Mutations in a minibinder against a Bacteroidota HTH LytTR-type domain-containing protein

The target, possibly a single domain of this protein: MNTIQLVGHPEPVLINSIVWLEGEANYTRVHYLAGPFAIVTQPLHWFEQNIDFIRVHRSAIINPMYVQEFGQKRGRSGWIRLINGKVIPVSRTRLEQTETRLVQVNSHLQLDNNL

The starting binder, 71 residues in three helices: NNRRVMRRYRRLLERAIAAGNPEAARAIYPRFRAFVRRIGEEGGPDEEEAEEVAREFFRMLINFLRRLAAQ

Computed backbone of the complex, before any changes:
């Protein structure tokens, strides 16, 4: 599916135009590759179930296609850097899953462990 | 010696990439990440270097996988 319908938008939105989603109380800020963010009433949980992105933080979902770097700090949350330069925290408890999914999503292969 | 281990992981990743083998590349990364995490937990002079190498390793892996996906 290449598009998704957002509440309050006249037309469906291209999924790959979205870089990341920022949770705010009862709303989500939709951050695009270009232009200003949009505010929608769908919560982050709705996006988790409707777009194959990665929830890295209680307040952040990212498009894995646009991740440039992944790092960790000793004894703390990690972080990712997106192609737009934005640095997003990765919750400590989500680090392993985020790392695994970043590698998996950027591959079309279903790999058996043959090594 | 931590640097020796990091060089070994880098060589393994480079060989997997040269062979065009995403299975091998994907298999190497979690072992390397666990090693880097242990360095970070212990602390000391190698921590910053290990994280820098890990960032380079991640970038190499992701670029390789994305290139294959685009074919």
């Amino acid at each position: 599916m290449n598009t998704i319908q957002l509440v309050g938008h006249p037309e469906p939105v291209l999924i790959n135009s979205i870089v990341w989603l920022e949770g705010e109380a009862n709303y989500t800020r939709v951050h695009y590759l270009a232009g200003p963010f949009a505010i929608v009433t769908q919560p982050l949980h709705w996006f988790e179930q409707n777009i194959d992105f990665i929830r890295v933080h209680r307040s952040a979902i990212i498009n894995p296609m646009y991740v440039q770097e992944f790092g960790q700090k000793r004894g703390r949350s990690g972080w990712i850097r997106l192609i737009n330069g934005k640095v997003i925290p990765v919750s400590r408890t989500r680090l392993e899953q985020t790392e695994t999914r970043l590698v998996q999503v950027n591959s079309h292969l279903q790999l058996d462990n043959n090594l | 010696n931590n640097r020796r281990v990091m060089r070994r992981y880098r060589r393994l990743l480079e060989r997997a990439i040269a062979a065009g083998n995403p299975e091998a590349a994907r298999a190497i990364y979690p072992r390397f990440r666990a090693f880097v995490r242990r360095i970070g937990e212990e602390g000391g002079p190698d921590e910053e270097e290990a994280e820098e190498v890990a960032r380079e390793f991640f970038r190499m892996l992701i670029n390789f996988l994305r290139r294959l996906a685009a074919q």

The site on the target combines a helical stretch and its adjoining loops, from Glu99 to Leu109, with a strand and loop segment from Pro64 to Arg74 and the nearby Trp79. It offers both hydrophobic and charged side chains. Every structure and binding outcome here comes from prediction, and nothing has been measured. Each design is made from the baseline, the best binder so far, which at first is the starting sequence.

The first design has threonine in place of both Ala27, on binder helix 2, and Leu65, on helix 3. Neither it nor the baseline is predicted to be the better binder. Neither can be placed reliably on the target, so there are no contacts to compare, and the mutations are dropped.

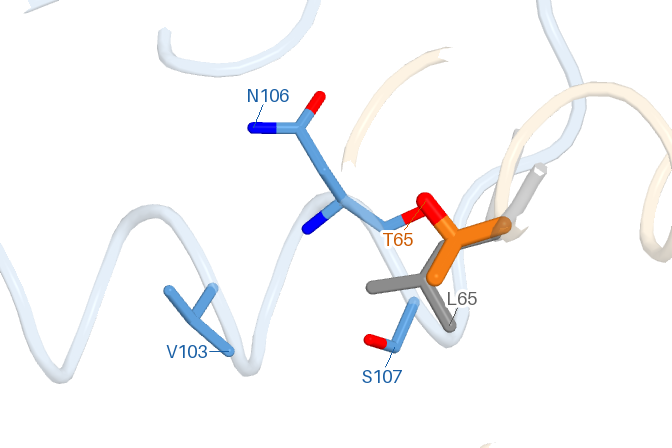
Threonine in place of Leu65 near target Val103, Asn106 and Ser107, with the old side chain gray, the new one orange and target residues blue. In every panel, a dashed line is a polar contact in that particular model; a bond that most other predictions lack is treated as absent in the text.

With glutamine in place of Arg38 on helix 2, predicted recognition of the target is about equal to the baseline's. Removing this positive charge leaves the binding mode just as uncertain, and Arg38 stays.

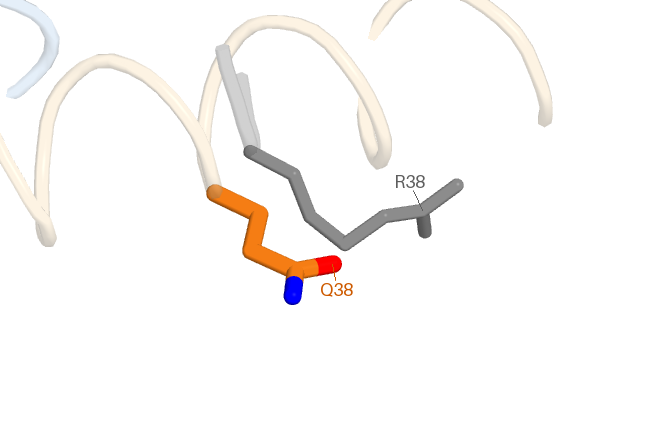
Glutamine in place of Arg38, with no target residue close enough to draw.

Phenylalanine in place of Leu65 computes as positive for binding. The binder now takes a defined position, with Phe65 lying against target Asn106 and Ser107. A broad aromatic ring plausibly covers this surface better than leucine or threonine can. This design becomes the baseline.

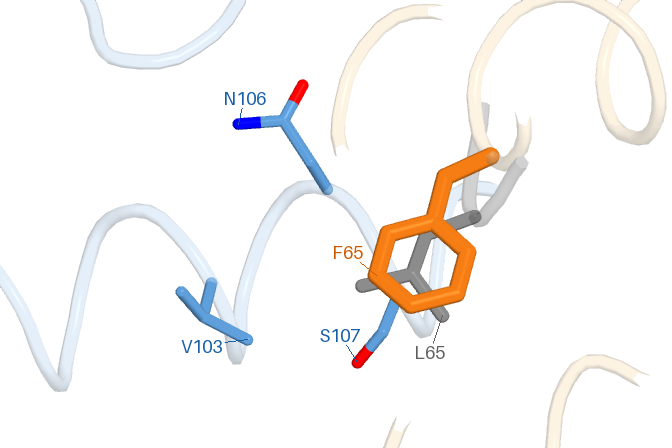
Phenylalanine in place of Leu65, beside target Val103, Asn106 and Ser107.

Between the baseline and a design with serine in place of Ala27, the prediction favors neither. Neither small side chain makes a lasting contact with the target. Binder Leu68 gains a contact with target Gln110, to no evident benefit, and Ala27 is kept.

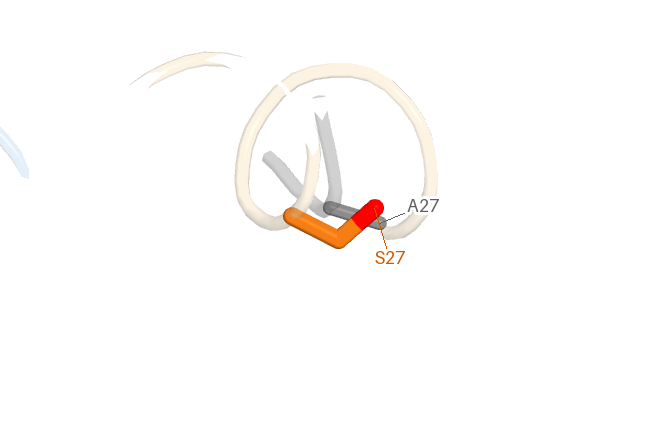
Serine in place of Ala27, with no target residue within drawing range.

With tyrosine in place of Phe65 and methionine in place of Ala69, both on helix 3, predicted recognition is far poorer than in the baseline. Phe65 had rested on target Asn106 and Ser107, and Ala69 on target Leu109; now the binder has no dependable placement. The added hydroxyl may be costly to bury, or methionine may crowd its neighbor, but the effects cannot be separated. Both are dropped.

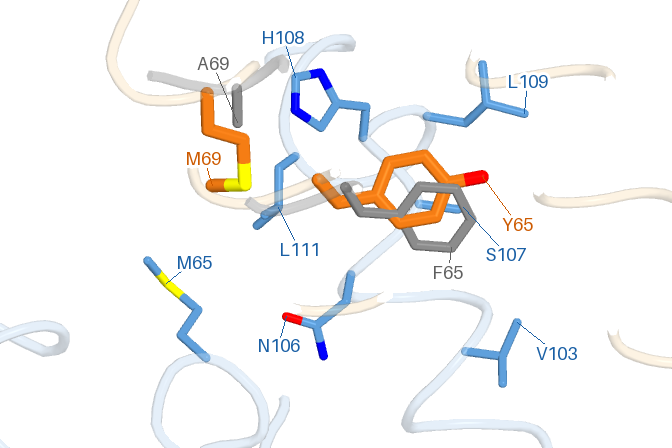
Tyrosine in place of Phe65 and methionine in place of Ala69, with target residues including Val103, Asn106, Ser107 and Leu109.

Arginine in place of Phe58 on helix 3 computes as strongly negative for binding. The baseline ring sits among target Glu69, Phe70, Leu102 and Val103, bridging strand and helix. With arginine, no clear binding mode remains, probably because this largely hydrophobic patch cannot accommodate a buried charge. Phe58 stays.

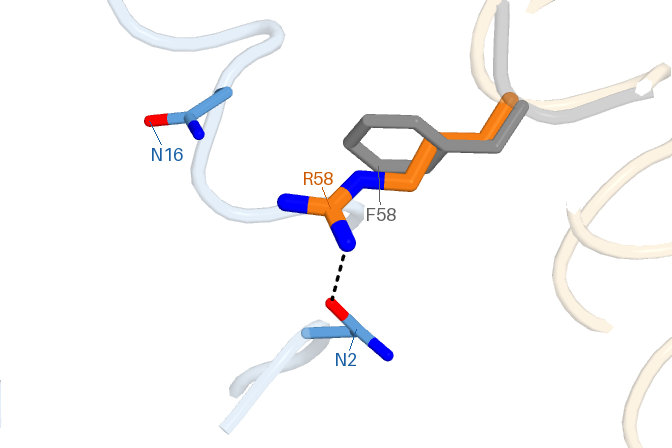
Arginine in place of Phe58, with the old binder laid onto the new pose and target Asn2 and Asn16 drawn.

Of the baseline and a design with aspartate in place of Arg33 on helix 2, the baseline is by far the better predicted binder and is retained. Arg33 lies against target Glu99 and forms a salt bridge with it, whereas the mutant finds no settled position. Aspartate is shorter and negative, so it likely turns an attraction into a repulsion.

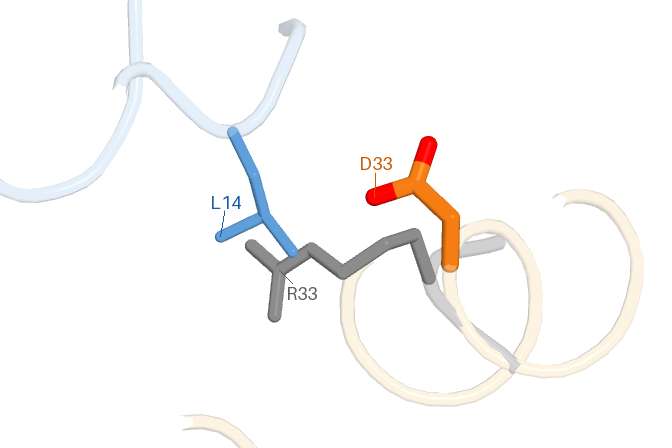
Aspartate in place of Arg33, with the old binder laid onto the new pose and target Leu14 drawn.

With aspartate in place of Glu23 and tryptophan in place of Pro30, both on helix 2, predicted recognition is greatly improved. Position 23 has no steady partner before or after. Pro30 had none either, but Trp30 spreads over target Glu99, Thr100 and Val103. Binder Arg26 and Phe65 also close onto Val103, with Arg26 hydrogen bonding to its backbone. Binder Glu47, Ile62 and Phe65 give up contacts with target Arg74, Asn106 and Ser107, respectively.

The large indole adds buried surface, and removing proline may steady the helix. That makes position 30 the likelier cause, although the pairing leaves this unproven. Both mutations enter the baseline.

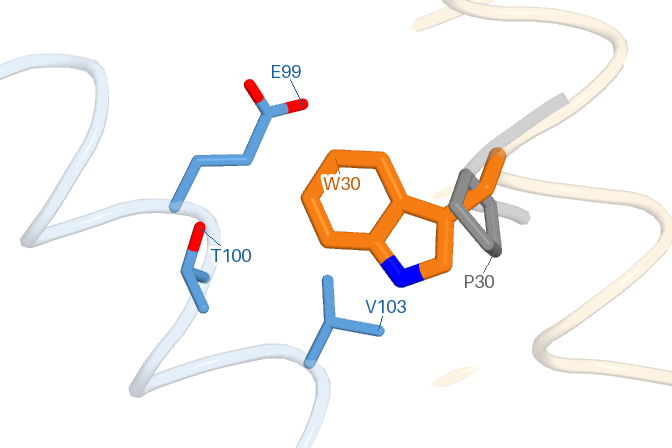
Tryptophan in place of Pro30, beside target Glu99, Thr100 and Val103.

Glutamine in place of Arg38, tried on this new baseline, computes as flat for binding. Neither side chain engages the target consistently, which suggests that this position lies outside the working interface. The mutation is not kept.

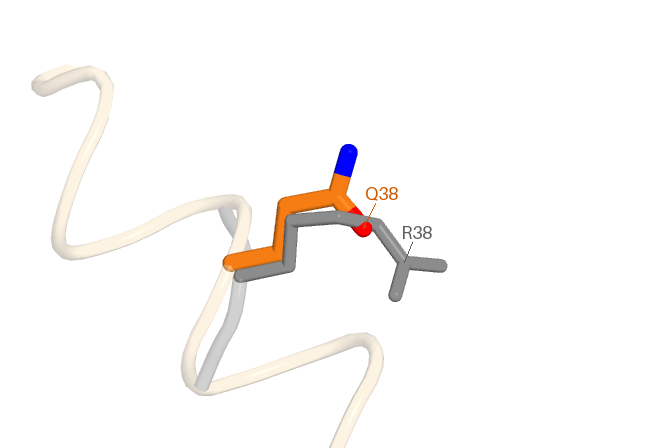
Glutamine in place of Arg38, with no target residue near enough to show.

Between the baseline and a design with methionine in place of Arg59 and histidine in place of Phe65, the prediction strongly favors the baseline. On helix 3, Arg59 had formed a salt bridge with target Glu69, while Phe65 touched target Val103 and Asn106. The mutant cannot be positioned with confidence. Losing the charge pair, making the ring smaller and more polar, or both could be responsible, and both mutations are dropped.

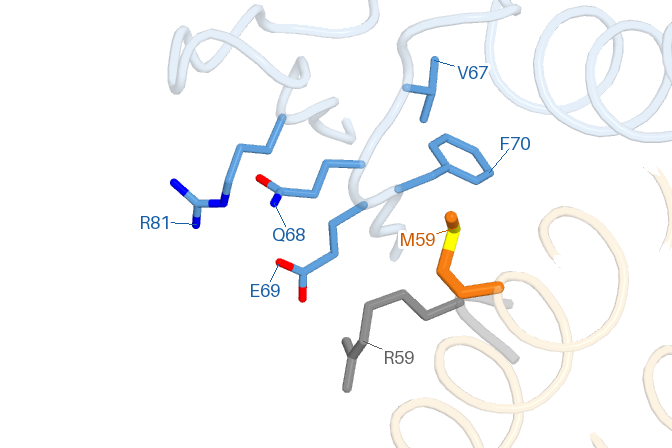
Methionine in place of Arg59, near target Val67, Gln68, Glu69, Phe70 and Arg81.

With asparagine in place of Arg26 on helix 2 and leucine in place of Arg66 on helix 3, predicted recognition is far poorer. Both arginines had hydrogen bonded to the target backbone, Arg26 at Val103 and Arg66 at Met65 and Val67, and without them no reliable complex emerges. Asparagine may be too short to reach, and a leucine side chain cannot donate a hydrogen bond. Which loss matters more is unknown; both arginines stay.

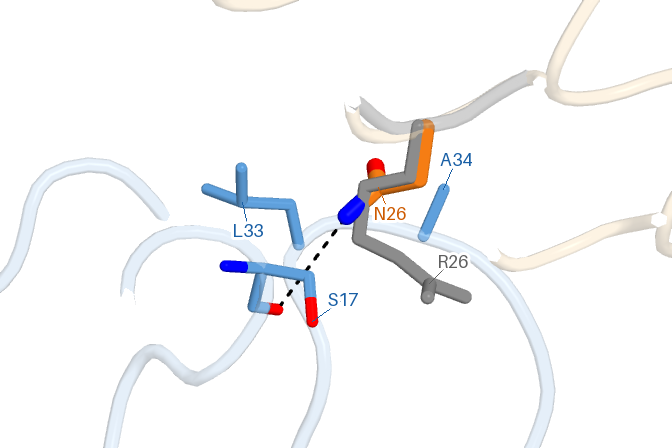
Asparagine in place of Arg26, with the old binder laid onto the new pose and target Ser17, Leu33 and Ala34 drawn.

Glutamine in place of both Trp30 and Glu41 on helix 2 computes as strongly negative for binding. Position 41 only grazes target Arg74 in either form, but Gln30 loses the tryptophan's contacts with target Glu99, Thr100 and Val103. Val103 also loses its hydrogen bond from binder Arg26 and its contact with Phe65, while helix 3 picks up target Asn106 and Ser107. This points again to the indole, without isolating it. The baseline stands.

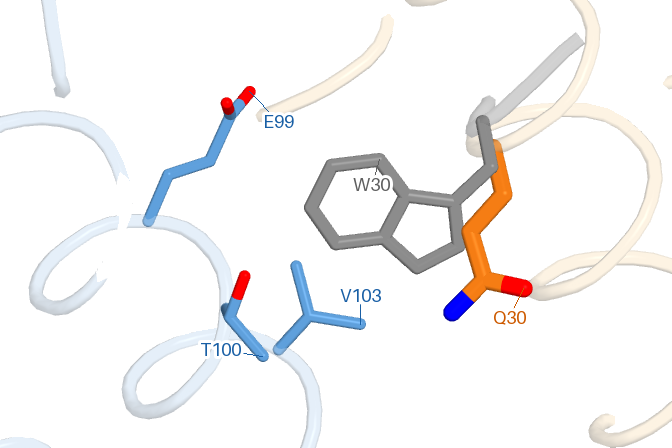
Glutamine in place of Trp30, beside target Glu99, Thr100 and Val103.

Of the baseline and a design with glutamate in place of Leu12 on helix 1, the better predicted binder is the mutant, which becomes the baseline. Neither residue has a steady contact with the target. Binder Ile62 newly touches target Gln68, but the contacts do not explain how the mutation helps.

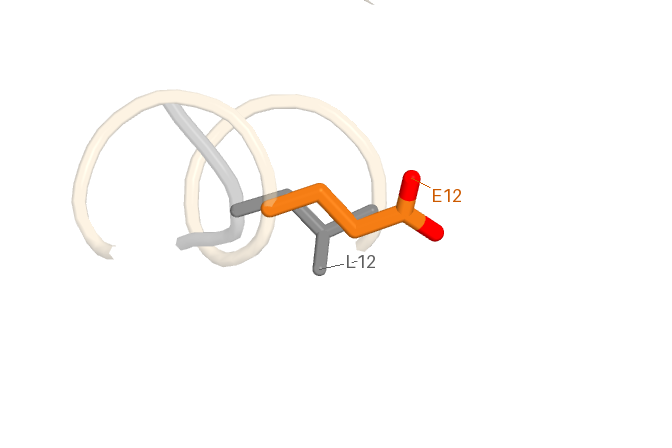
Glutamate in place of Leu12, with no target residue close enough to draw.

With histidine in place of Tyr29 on helix 2 and glutamine in place of Ala69, predicted recognition is far poorer. His29 keeps the tyrosine's hydrogen bond to target Glu99 but loses its packing against Glu99 and Val103. Gln69 still touches target Leu109 and adds a hydrogen bond to the backbone of target Asn106. Binder Ile62 trades target Gln68 for Asn106, to which binder Arg66 also bonds. The new polar contacts apparently fail to repay the lost packing, though either mutation could be at fault. Neither is kept.

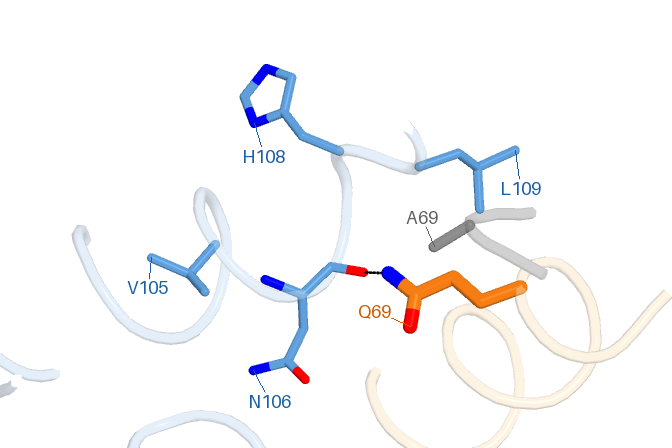
Glutamine in place of Ala69, near target Val105, Asn106, His108 and Leu109.

Proline in place of Glu51 on helix 3 computes as strongly negative for binding and is dropped. Glu51 only brushes target Gln72 and Lys73, and proline still brushes Gln72. Farther along the helix, however, Ile62 loses target Gln68, and Arg66 loses a hydrogen bond to the backbone of target Pro64. Proline lacks the amide hydrogen that helices rely on, so it may distort this one.

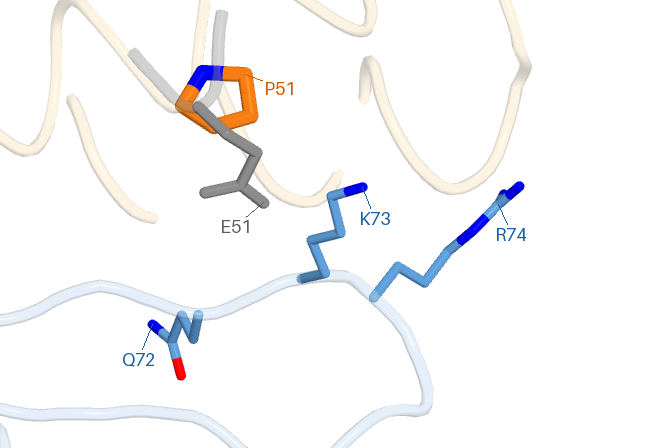
Proline in place of Glu51, near target Gln72, Lys73 and Arg74.

Between the baseline and a design with arginine in place of Glu51, neither is predicted to bind better. Arg51 brings a like charge close to target Arg74, which loses its hydrogen bond to the backbone of binder Gly40. Binder Arg33 exchanges packing against target Gln72 for a hydrogen bond. Tolerance of a charge reversal suggests that proline's penalty comes from the backbone. Glu51 stays.

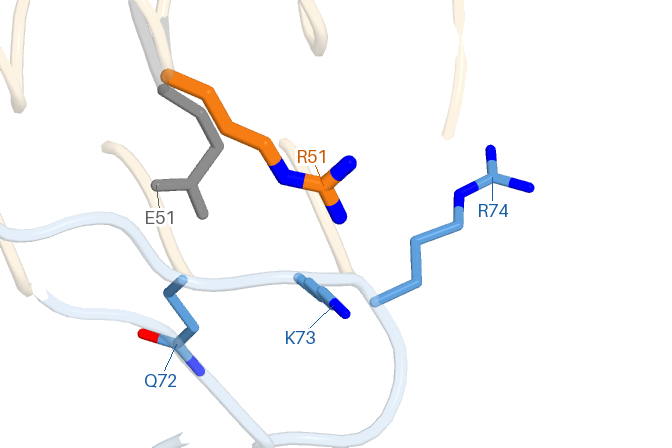
Arginine in place of Glu51, near target Gln72, Lys73 and Arg74.

With methionine in place of Ile62 on helix 3, predicted recognition is about equal to the baseline's. Isoleucine rests against target Gln68 and His108, whereas methionine only skims target Val67, Gln68, Leu102 and Val103. Binder Arg55 also loses its salt bridge to target Glu69, Arg66 its bond to target Pro64, and Ala69 its contact with target Leu109. Why these losses cost so little is unclear. Ile62 is kept.

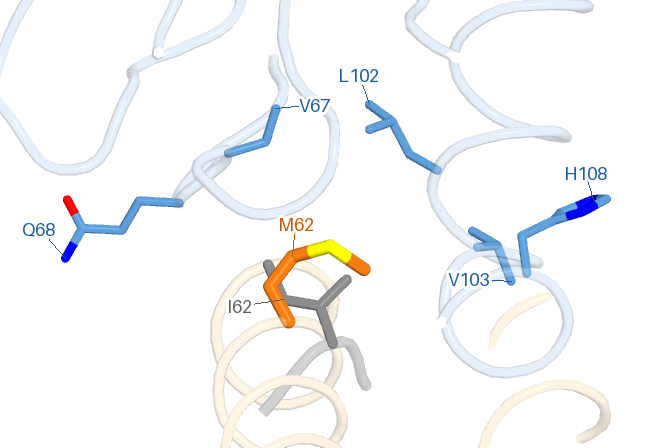
Methionine in place of Ile62, among target Val67, Gln68, Leu102, Val103 and His108.

Glutamine in place of Phe58 computes as strongly negative for binding and is dropped. The ring had nestled among target Val67, Glu69, Phe70, Leu102 and Val103, and without it the binder has no well-defined position. Since neutral glutamine fares badly, as arginine does, the patch probably needs hydrophobic bulk, and avoiding charge is not enough.

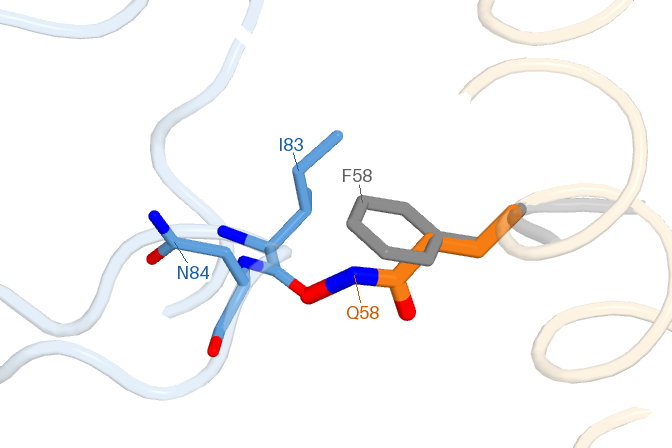
Glutamine in place of Phe58, with the old binder laid onto the new pose and target Ile83 and Asn84 drawn.

The best design overall carries Glu12, Asp23, Trp30 and Phe65. It has a confidently modelled interface and is predicted to bind far better than the start. Its sequence: NNRRVMRRYRRELERAIAAGNPDAARAIYWRFRAFVRRIGEEGGPDEEEAEEVAREFFRMLINFFRRLAAQ

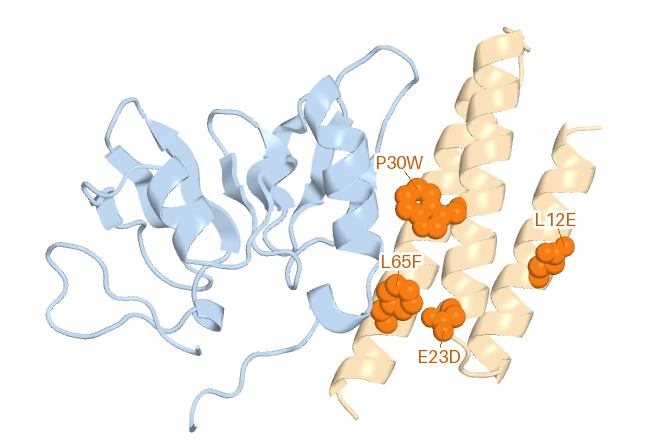
The whole final complex, with the target pale blue, the binder pale orange and the side chains that differ from the start as orange spheres.

Against this target, the predictions favor aromatic side chains from binder helices 2 and 3 gathered around target Val103. Phe58 spans the hydrophobic patch between strand and helix, Phe65 covers target Val103 to Val105 and His108, and Tyr29 and Trp30 lie over target Glu99 and Val103. Single mutations support the two phenylalanines, while the case for Tyr29 and Trp30 rests on paired ones.

Around that core, the predictions favor long, positive side chains. Binder Arg33, the best supported, pairs with target Glu99. Binder Arg55 and Arg59 pair with target Glu69, Arg66 hydrogen bonds to the target backbone at Pro64, Met65 and Val67, and Arg26 leans on target Val103. Binder positions 27, 38, 51 and 62 tolerate some change, and glutamate is preferred to leucine at 12, away from the interface. The changes to avoid are a polar or charged residue at 58, an acid at 33 and proline at 51, and probably also more polar replacements at 29, 30 and 65 or removal of the arginines at 26, 59 and 66.